An antibody Fv against a carboxypeptidase-like regulatory domain

The surface this binder covers is mostly beta strand, with a little loop at its edges, and it mixes threonines, nonpolar side chains and a few charges. It belongs to a carboxypeptidase-like regulatory domain-containing protein from Streptomycetaceae. All structures and binding effects here are computed, not measured.

Target: MHVNPPKHWGKYAGTVLGADDAGGTAPLAGATVRLDAKTSSHTLTTAEDGTFALWLDARDAPLTVTVTKDGYQPATAKVKIEKGETTIGDFTLKKAP

Starting Fv: VH: EVQLQESGPGLVKPSQSLSLTCTVTGYSITSGYRWNWLRQLPGNKLEWMGYIFAEEVTVYNPSLKRRISITRDTSKNQFFLQLNSVTTEDTATYYCARTTPAELGGIGYWGQGTSVTVSS VL: DIQMTQTTSSLSASLGDRVTISCRASQDIDNRLNWYQQKPDGTVKLLIYYTSNLQSGVPSRFSGSGSGTDYSLTISNLDQDDIATYFCQQNLKGKYTFGGGTKLEIK

Folding the sequences together gives this model.
Amino acid sequence: MHVNPPKHWGKYAGTVLGADDAGGTAPLAGATVRLDAKTSSHTLTTAEDGTFALWLDARDAPLTVTVTKDGYQPATAKVKIEKGETTIGDFTLKKAP
Amino acid sequence: EVQLQESGPGLVKPSQSLSLTCTVTGYSITSGYRWNWLRQLPGNKLEWMGYIFAEEVTVYNPSLKRRISITRDTSKNQFFLQLNSVTTEDTATYYCARTTPAELGGIGYWGQGTSVTVSS
Amino acid sequence: DIQMTQTTSSLSASLGDRVTISCRASQDIDNRLNWYQQKPDGTVKLLIYYTSNLQSGVPSRFSGSGSGTDYSLTISNLDQDDIATYFCQQNLKGKYTFGGGTKLEIK
Repeated sequence: MHVNPPKHWGKYAGTVLGADDAGGTAPLAGATVRLDAKTSSHTLTTAEDGTFALWLDARDAPLTVTVTKDGYQPATAKVKIEKGETTIGDFTLKKAP
Repeated sequence: EVQLQESGPGLVKPSQSLSLTCTVTGYSITSGYRWNWLRQLPGNKLEWMGYIFAEEVTVYNPSLKRRISITRDTSKNQFFLQLNSVTTEDTATYYCARTTPAELGGIGYWGQGTSVTVSS
Repeated sequence: DIQMTQTTSSLSASLGDRVTISCRASQDIDNRLNWYQQKPDGTVKLLIYYTSNLQSGVPSRFSGSGSGTDYSLTISNLDQDDIATYFCQQNLKGKYTFGGGTKLEIK
């Protein structure tokens, strides 16, 4: 049984990585992904594999996305989403000085 | 070691659906890696078709969006390609492959490819 | 839609040579450029990711460079095992496109 999203909704999804001391990257679990839209705000926490996803009304875009984790520099992006689409937002956070 | 193997019919008639299976061994498809379908068309043209990751998040090549579906069966550690309404232009070698979730990574593990011909 | 162009479709060189394969993106891809080797039997391997990082197990005679829209793969000390077709691929914004490939032959 399939449940279709509302007509005007799109999905925003992606992965948050953290830079390690050796110059590599790894998934960053427990990062906060804050989505500030025109009329709504959402706060997500990344899963063990660093991923997040949310369906939202595309008419409420653009989003200001802020990704934070203690010990890391925050990242910010302004994102358009489109109805019926999945928009990918991948972030790599650098360690805080 | 991670291995990916494509399987399915090698011949499909125009207007029908193409269905392929990727069987993954040595690693769980429920991990956060992205599980891809790609194809190589005549003239060496590699085309990314789409991937699935996380809680059934799918991303498709816009040129295929109206015809493609990628799904998975986690109990069998398999993921699937369905391409509807095929024409002879869909004749290609089809690959399944794994990318890391990292924006900086690449497609590090490829299947060996399976040839599919669309012909009446 | 980001188009990737490899203007050289075929390249002939001698053992021991140094060859450079070019790739151009239709827009700035912020170094999110990967290189792949496809052997004649169809086997595909990742060589280089994020412009210049060697994938584990790839010989150091392979190197990548570039920025913005222009990228290159260099193969030094060309070996018989390097007979293959080489593809660039961008991964900006989570949707991938490949160049048309450059077939390398050894004289």

Numbering runs sequentially along each chain. Binder residues carry VH or VL, and the others are the target's. Each step mutates the best design so far, called the reference.

Step 1. VH Phe53, in CDR-H2, rests against Thr51 and Ile88, and the mutation is VH Phe53 to Arg. The predicted interaction is badly undermined, and no reliable binding mode emerges. A flexible, charged side chain probably cannot replace a flat ring on these uncharged neighbours.

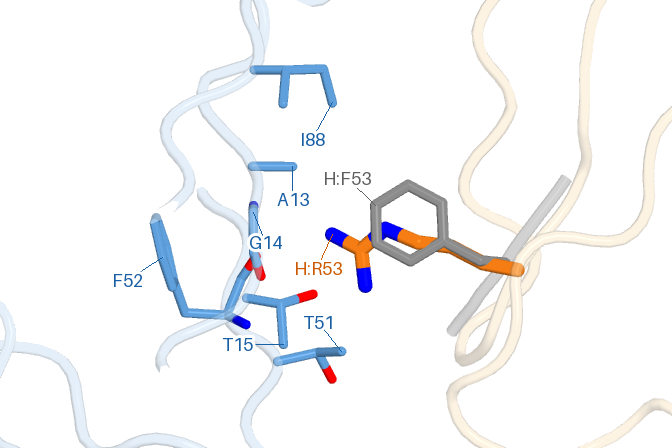
VH Phe53 to Arg, laid onto the reference pose near Thr51 and Ile88, with the old side chain gray, the new one orange and target residues blue. These views use one predicted model apiece and draw its polar contacts as dashes; a bond that most other predictions lack is treated as absent in the text.

Step 2. VH Arg34 to Gly comes with VH Phe53 to Tyr. The arginine, in CDR-H1, hydrogen-bonds to Thr15 and forms a salt bridge with Asp90, while the ring lies on Thr51 and Ile88. Binding would probably be severely compromised, and the Fv finds no settled position. Glycine can make neither of arginine's side-chain bonds, but the added hydroxyl could also be at fault.

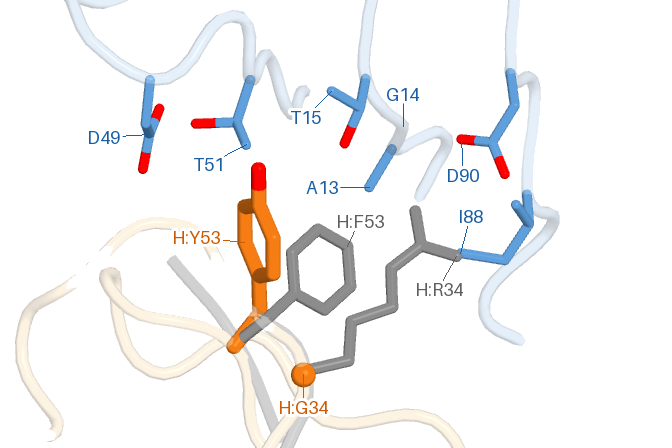
VH Arg34 to Gly and VH Phe53 to Tyr, laid onto the reference pose near Thr15, Thr51, Ile88 and Asp90.

Step 3. CDR-H2 takes VH Tyr51 to Arg and VH Ala54 to Glu. The tyrosine grazes Ile88, and the alanine sits against Thr51. The modelled grip loosens sharply, leaving the placement uncertain. Arginine brings charge near a hydrocarbon side chain and glutamate may be repelled by Asp49, so either could be responsible.

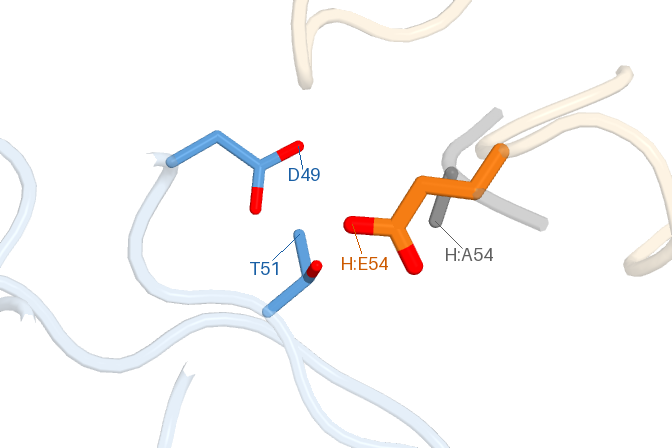
VH Ala54 to Glu, laid onto the reference pose beside Asp49 and Thr51.

Step 4. VH Phe53 to Leu is paired with VL Gly94 to Glu, in CDR-L3. The phenylalanine covers Thr51 and Ile88, and the glycine just reaches Ile88. The model expects binding to fall steeply and offers no trustworthy complex. Less nonpolar cover and a new charge near Ile88 are both plausible causes.

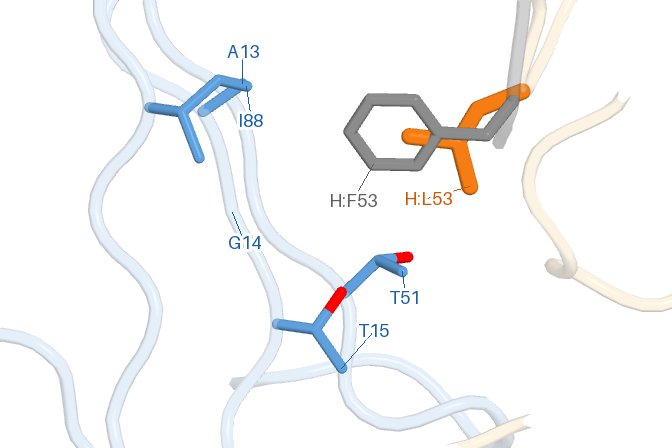
VH Phe53 to Leu, laid onto the reference pose near Thr51 and Ile88.

Step 5. VH Val57, in CDR-H2, lies against Lys11 and Ala13. After VH Val57 to Tyr, the binder shows a large predicted loss in affinity, with no clear docking position. A site that holds a compact, branched side chain may lack room for a ring.

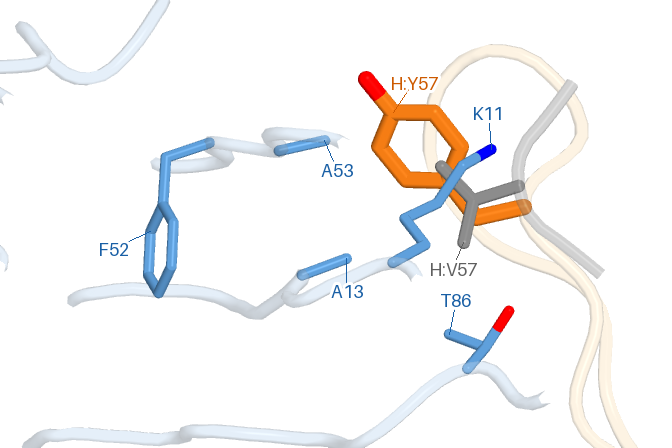
VH Val57 to Tyr, with Lys11, Ala13 and Thr86.

Step 6. VH Val57 to Thr changes the same residue beside Lys11 and Ala13. The computed interface is likely better than the reference's, so this design takes over. Threonine still leans on Lys11 and now hydrogen-bonds to it, while VL Lys95 gains a salt bridge with Glu85. Keeping valine's shape while adding a hydroxyl seems to suit this spot.

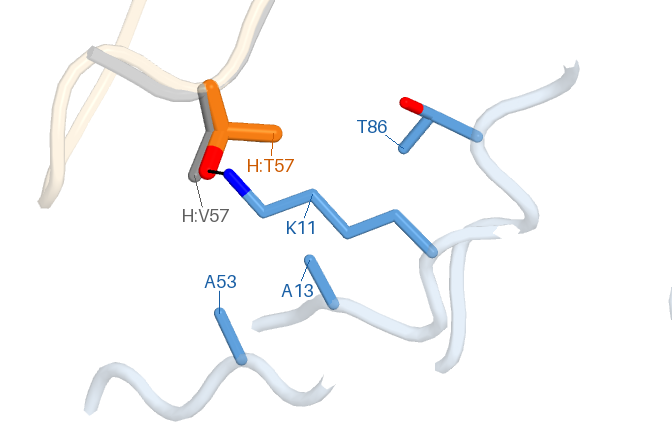
VH Val57 to Thr, with Lys11, Ala13 and Thr86.

Step 7. VH Arg34 to Gln joins VH Thr57 to Gly. In the current reference the arginine pairs with Asp90, and the threonine bonds to Lys11. The predicted interaction is greatly weakened, and no dependable pose remains. Neutral glutamine cannot form a salt bridge and glycine has no hydroxyl, so two polar anchors probably go at once.

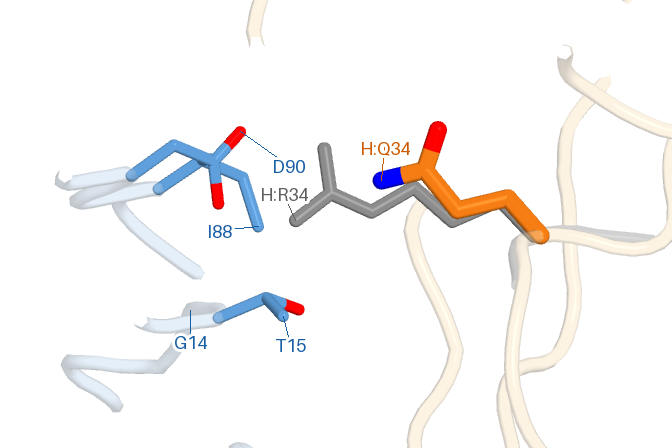
VH Arg34 to Gln, laid onto the reference pose near Thr15 and Asp90.

Step 8. VH Val59, in CDR-H2, nestles against Thr86 and Ile88. With VH Val59 to Trp, binding would probably be much poorer, and the model cannot place the Fv with confidence. The indole is likely too bulky to fit against this strand.

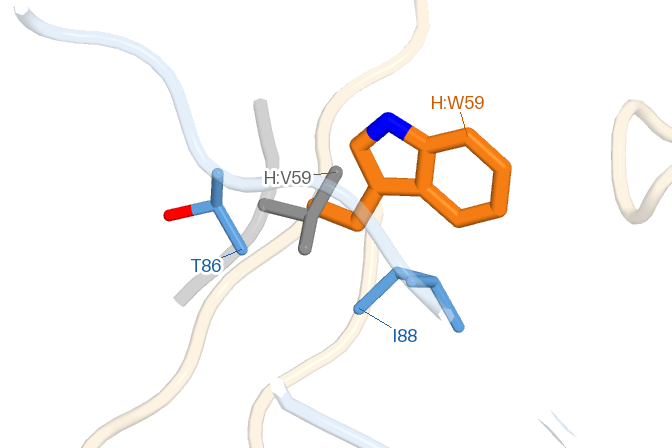
VH Val59 to Trp, with Thr86 and Ile88.

Step 9. The binder is altered by VH Tyr33 to Gly in CDR-H1 and VH Glu56 to Asp in CDR-H2, neither at a position in steady contact with the target. Its predicted grip tightens, and both mutations enter the reference. The new residues make no lasting contact either. Elsewhere, VH Arg34 recovers its hydrogen bond to Thr15 and VH Pro101 meets Pro27, while the VL Lys95 salt bridge disappears. The loops may settle differently, but the contacts do not say which mutation helps.

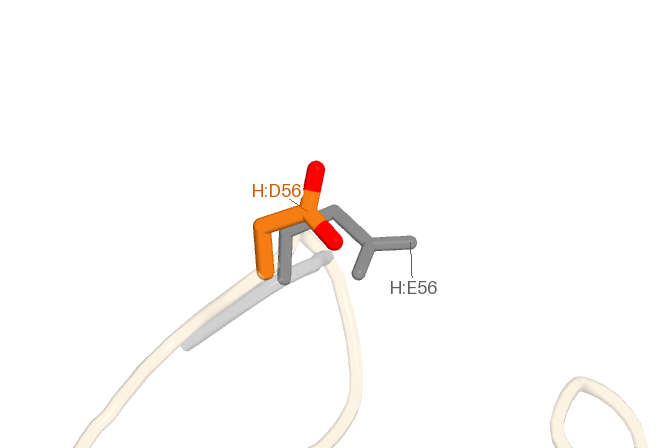
VH Glu56 to Asp, with no target residue close enough to draw.

Step 10. VH Tyr51 only brushes Ile88. For VH Tyr51 to Met, the model expects a large drop in binding and gives no convincing pose. So light a contact hardly explains this. The ring may instead support the shape of the binder's own surface.

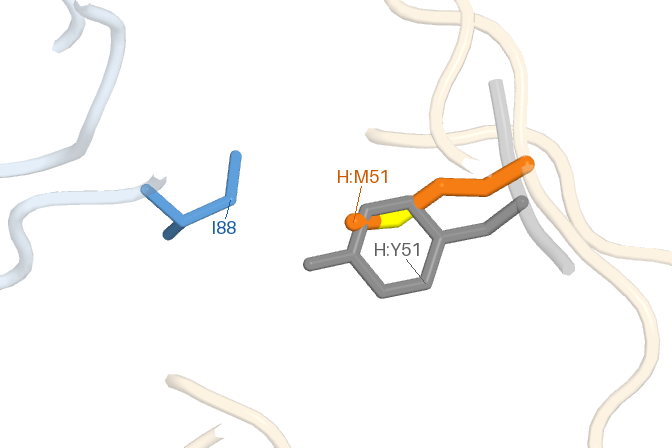
VH Tyr51 to Met, with Ile88.

Step 11. VH Val59 to Arg replaces the side chain lying on Thr86 and Ile88. Predicted affinity ends far below the reference's. Arginine still reaches Ile88 but loses Thr86. Together with tryptophan, this suggests that the position needs a short side chain that fits against both.

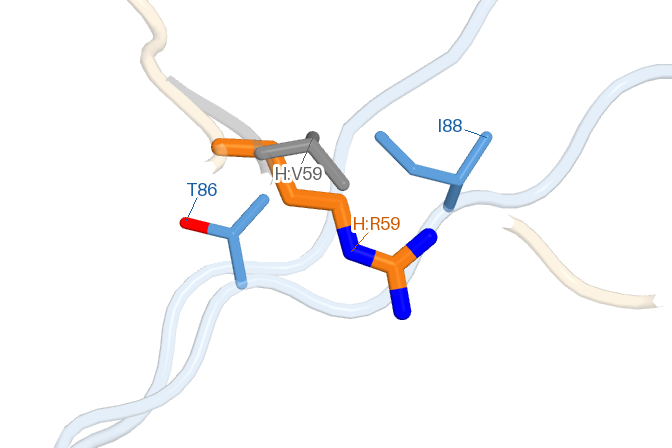
VH Val59 to Arg, with Thr86 and Ile88.

Step 12. VH Arg34 to Gly is combined with VH Tyr51 to Lys, changing the partner of Thr15 and Asp90 and the ring at the edge of Ile88. The computed interface is likely far worse, with no well-defined placement. Losing the salt bridge could explain it, though step 10 suggests that losing the tyrosine might be enough.

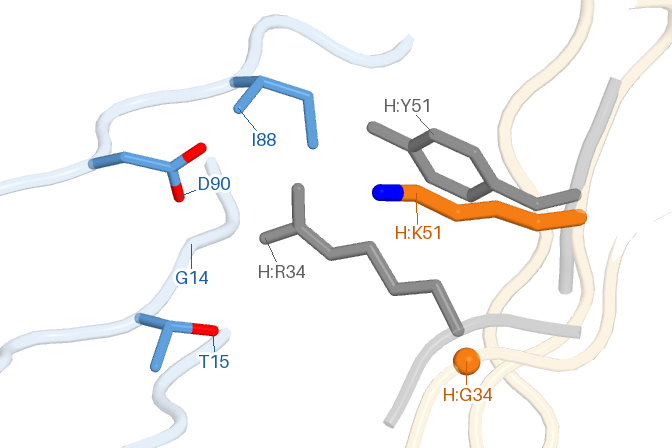
VH Arg34 to Gly and VH Tyr51 to Lys, laid onto the reference pose near Thr15, Ile88 and Asp90.

Step 13. VH Tyr51 to Leu accompanies VH Leu104 to Ile, in CDR-H3. The old residues lightly touch Ile88 and Leu17, respectively. The predicted interaction suffers heavily. The new leucine still skims Ile88 and the isoleucine spreads over Thr15, Leu17 and Asp90, while VH Pro101 leaves Pro27. Given step 10, the missing tyrosine is the likelier cause, although the isoleucine is not tested alone.

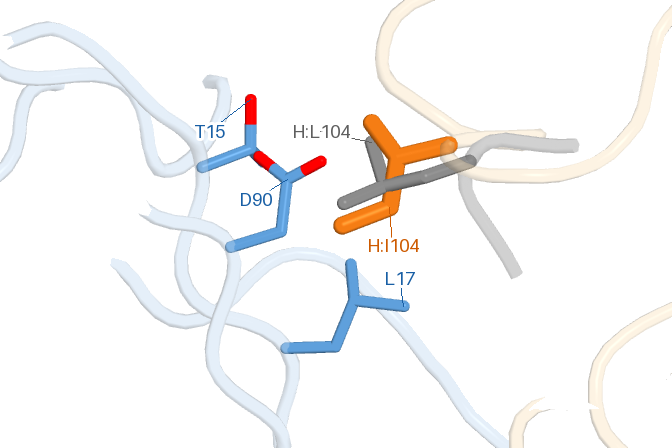
VH Leu104 to Ile, with Thr15, Leu17 and Asp90.

Step 14. The mutations are VH Thr58 to Pro in CDR-H2 and VH Pro101 to Tyr in CDR-H3. The threonine's backbone hydrogen-bonds to Thr86, and the old proline rests on Pro27. Binding would probably be about the same, so the reference stays. The tyrosine covers Leu17, Ala26 and Pro27, and VH Phe53, VH Ala102 and VH Leu104 pick up contacts. However, the new proline, which has no backbone NH, loses the bond to Thr86, and VH Glu55 loses its backbone bond to Lys11. Extra packing may offset the lost hydrogen bonds.

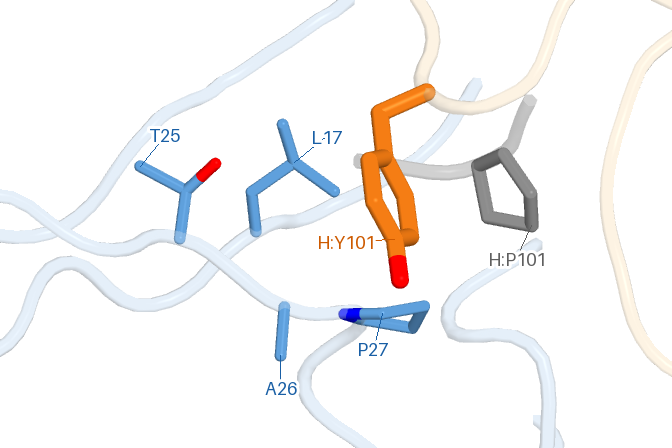
VH Pro101 to Tyr, with Leu17, Thr25, Ala26 and Pro27.

Step 15. VH Ser31 to Arg, in CDR-H1, comes with VH Leu104 to Pro. The serine has no steady target contact, and the leucine just reaches Leu17. The modelled grip tightens, making this the reference. Proline settles against Thr15, Leu17 and Asp90, and arginine grazes Asp49. A stiffer CDR-H3 and a positive charge near an acid could each help, and their shares cannot be separated.

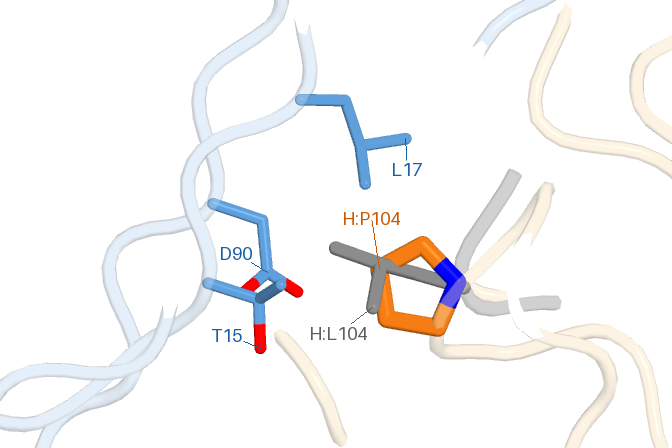
VH Leu104 to Pro, with Thr15, Leu17 and Asp90.

Step 16. VH Phe53 now lies on Gly14 as well as Thr51 and Ile88. For VH Phe53 to Leu on its own, the model expects binding to plunge and finds no reliable complex. Being nonpolar is apparently not enough. A flat ring can probably lie over the glycine in a way that branched leucine cannot.

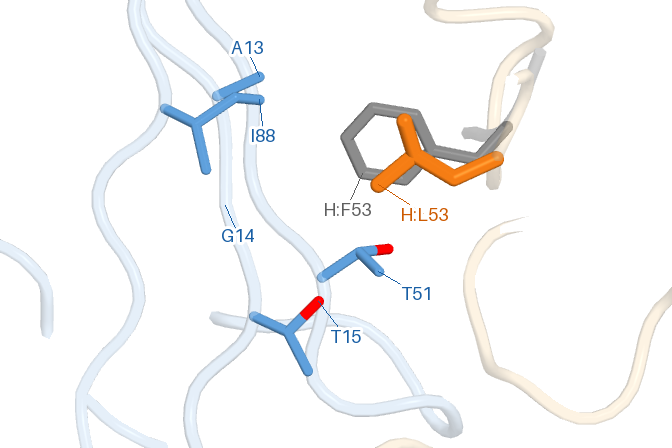
VH Phe53 to Leu, with Gly14, Thr51 and Ile88.

Step 17. VH Phe53 to Arg returns, this time with the ring covering Gly14, Thr51 and Ile88. The binder shows a large predicted loss in affinity, again without a credible pose. The gains made elsewhere do not appear to compensate for putting a charge on this patch.

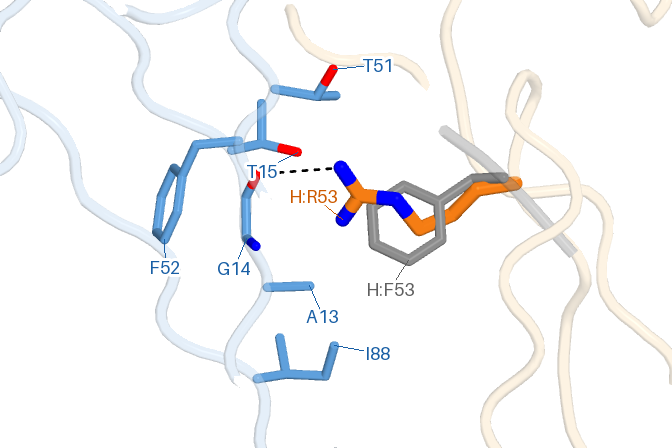
VH Phe53 to Arg, with Gly14, Thr51 and Ile88.

The best design overall comes from step 15. It carries VH Ser31 to Arg, Tyr33 to Gly, Glu56 to Asp, Val57 to Thr and Leu104 to Pro, with VL unchanged. It is predicted to bind far better than the starting Fv, and its interface is modelled with confidence.

Final Fv: VH: EVQLQESGPGLVKPSQSLSLTCTVTGYSITRGGRWNWLRQLPGNKLEWMGYIFAEDTTVYNPSLKRRISITRDTSKNQFFLQLNSVTTEDTATYYCARTTPAEPGGIGYWGQGTSVTVSS VL: DIQMTQTTSSLSASLGDRVTISCRASQDIDNRLNWYQQKPDGTVKLLIYYTSNLQSGVPSRFSGSGSGTDYSLTISNLDQDDIATYFCQQNLKGKYTFGGGTKLEIK

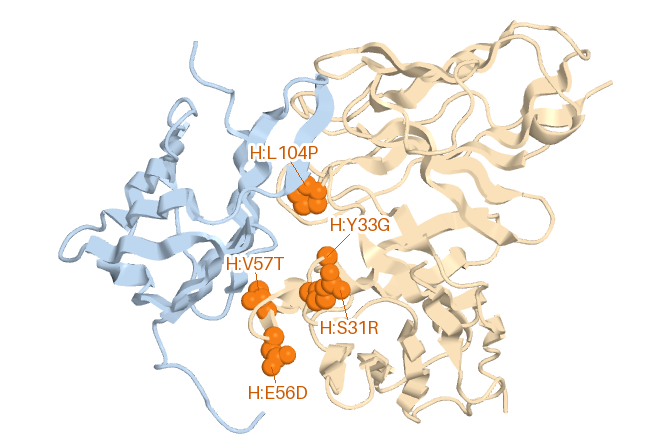
The whole final complex, with the target pale blue, the binder pale orange and side chains that differ from the start as orange spheres.

So what does this target want? The predictions favor a close-fitting CDR-H2, with phenylalanine at VH 53 over Gly14, Thr51 and Ile88, a compact valine at VH 59 against Thr86 and Ile88, and threonine at VH 57 to bond with Lys11. VH Ala54 sits against Thr51, while the backbones of VH Glu55 and VH Thr58 bond to Lys11 and Thr86. Tyrosine is favored at VH 51 despite its slight contact.

Around that core, the models place positive charges opposite the target's acids, with VH Arg34 at Asp90 and Thr15, and framework VH Lys65 at Glu85. In CDR-H3, VH Pro104 covers Thr15, Leu17 and Asp90, and the backbone of VH Ala102 bonds to Thr25. The case for VH Arg34 and VH Pro104 rests on their contacts and on paired mutations, so it is less certain.

The predictions argue against large side chains at VH 57 and VH 59, against leucine or arginine at VH 53, and against replacing a residue such as VH Tyr51 just because it makes little contact with the target.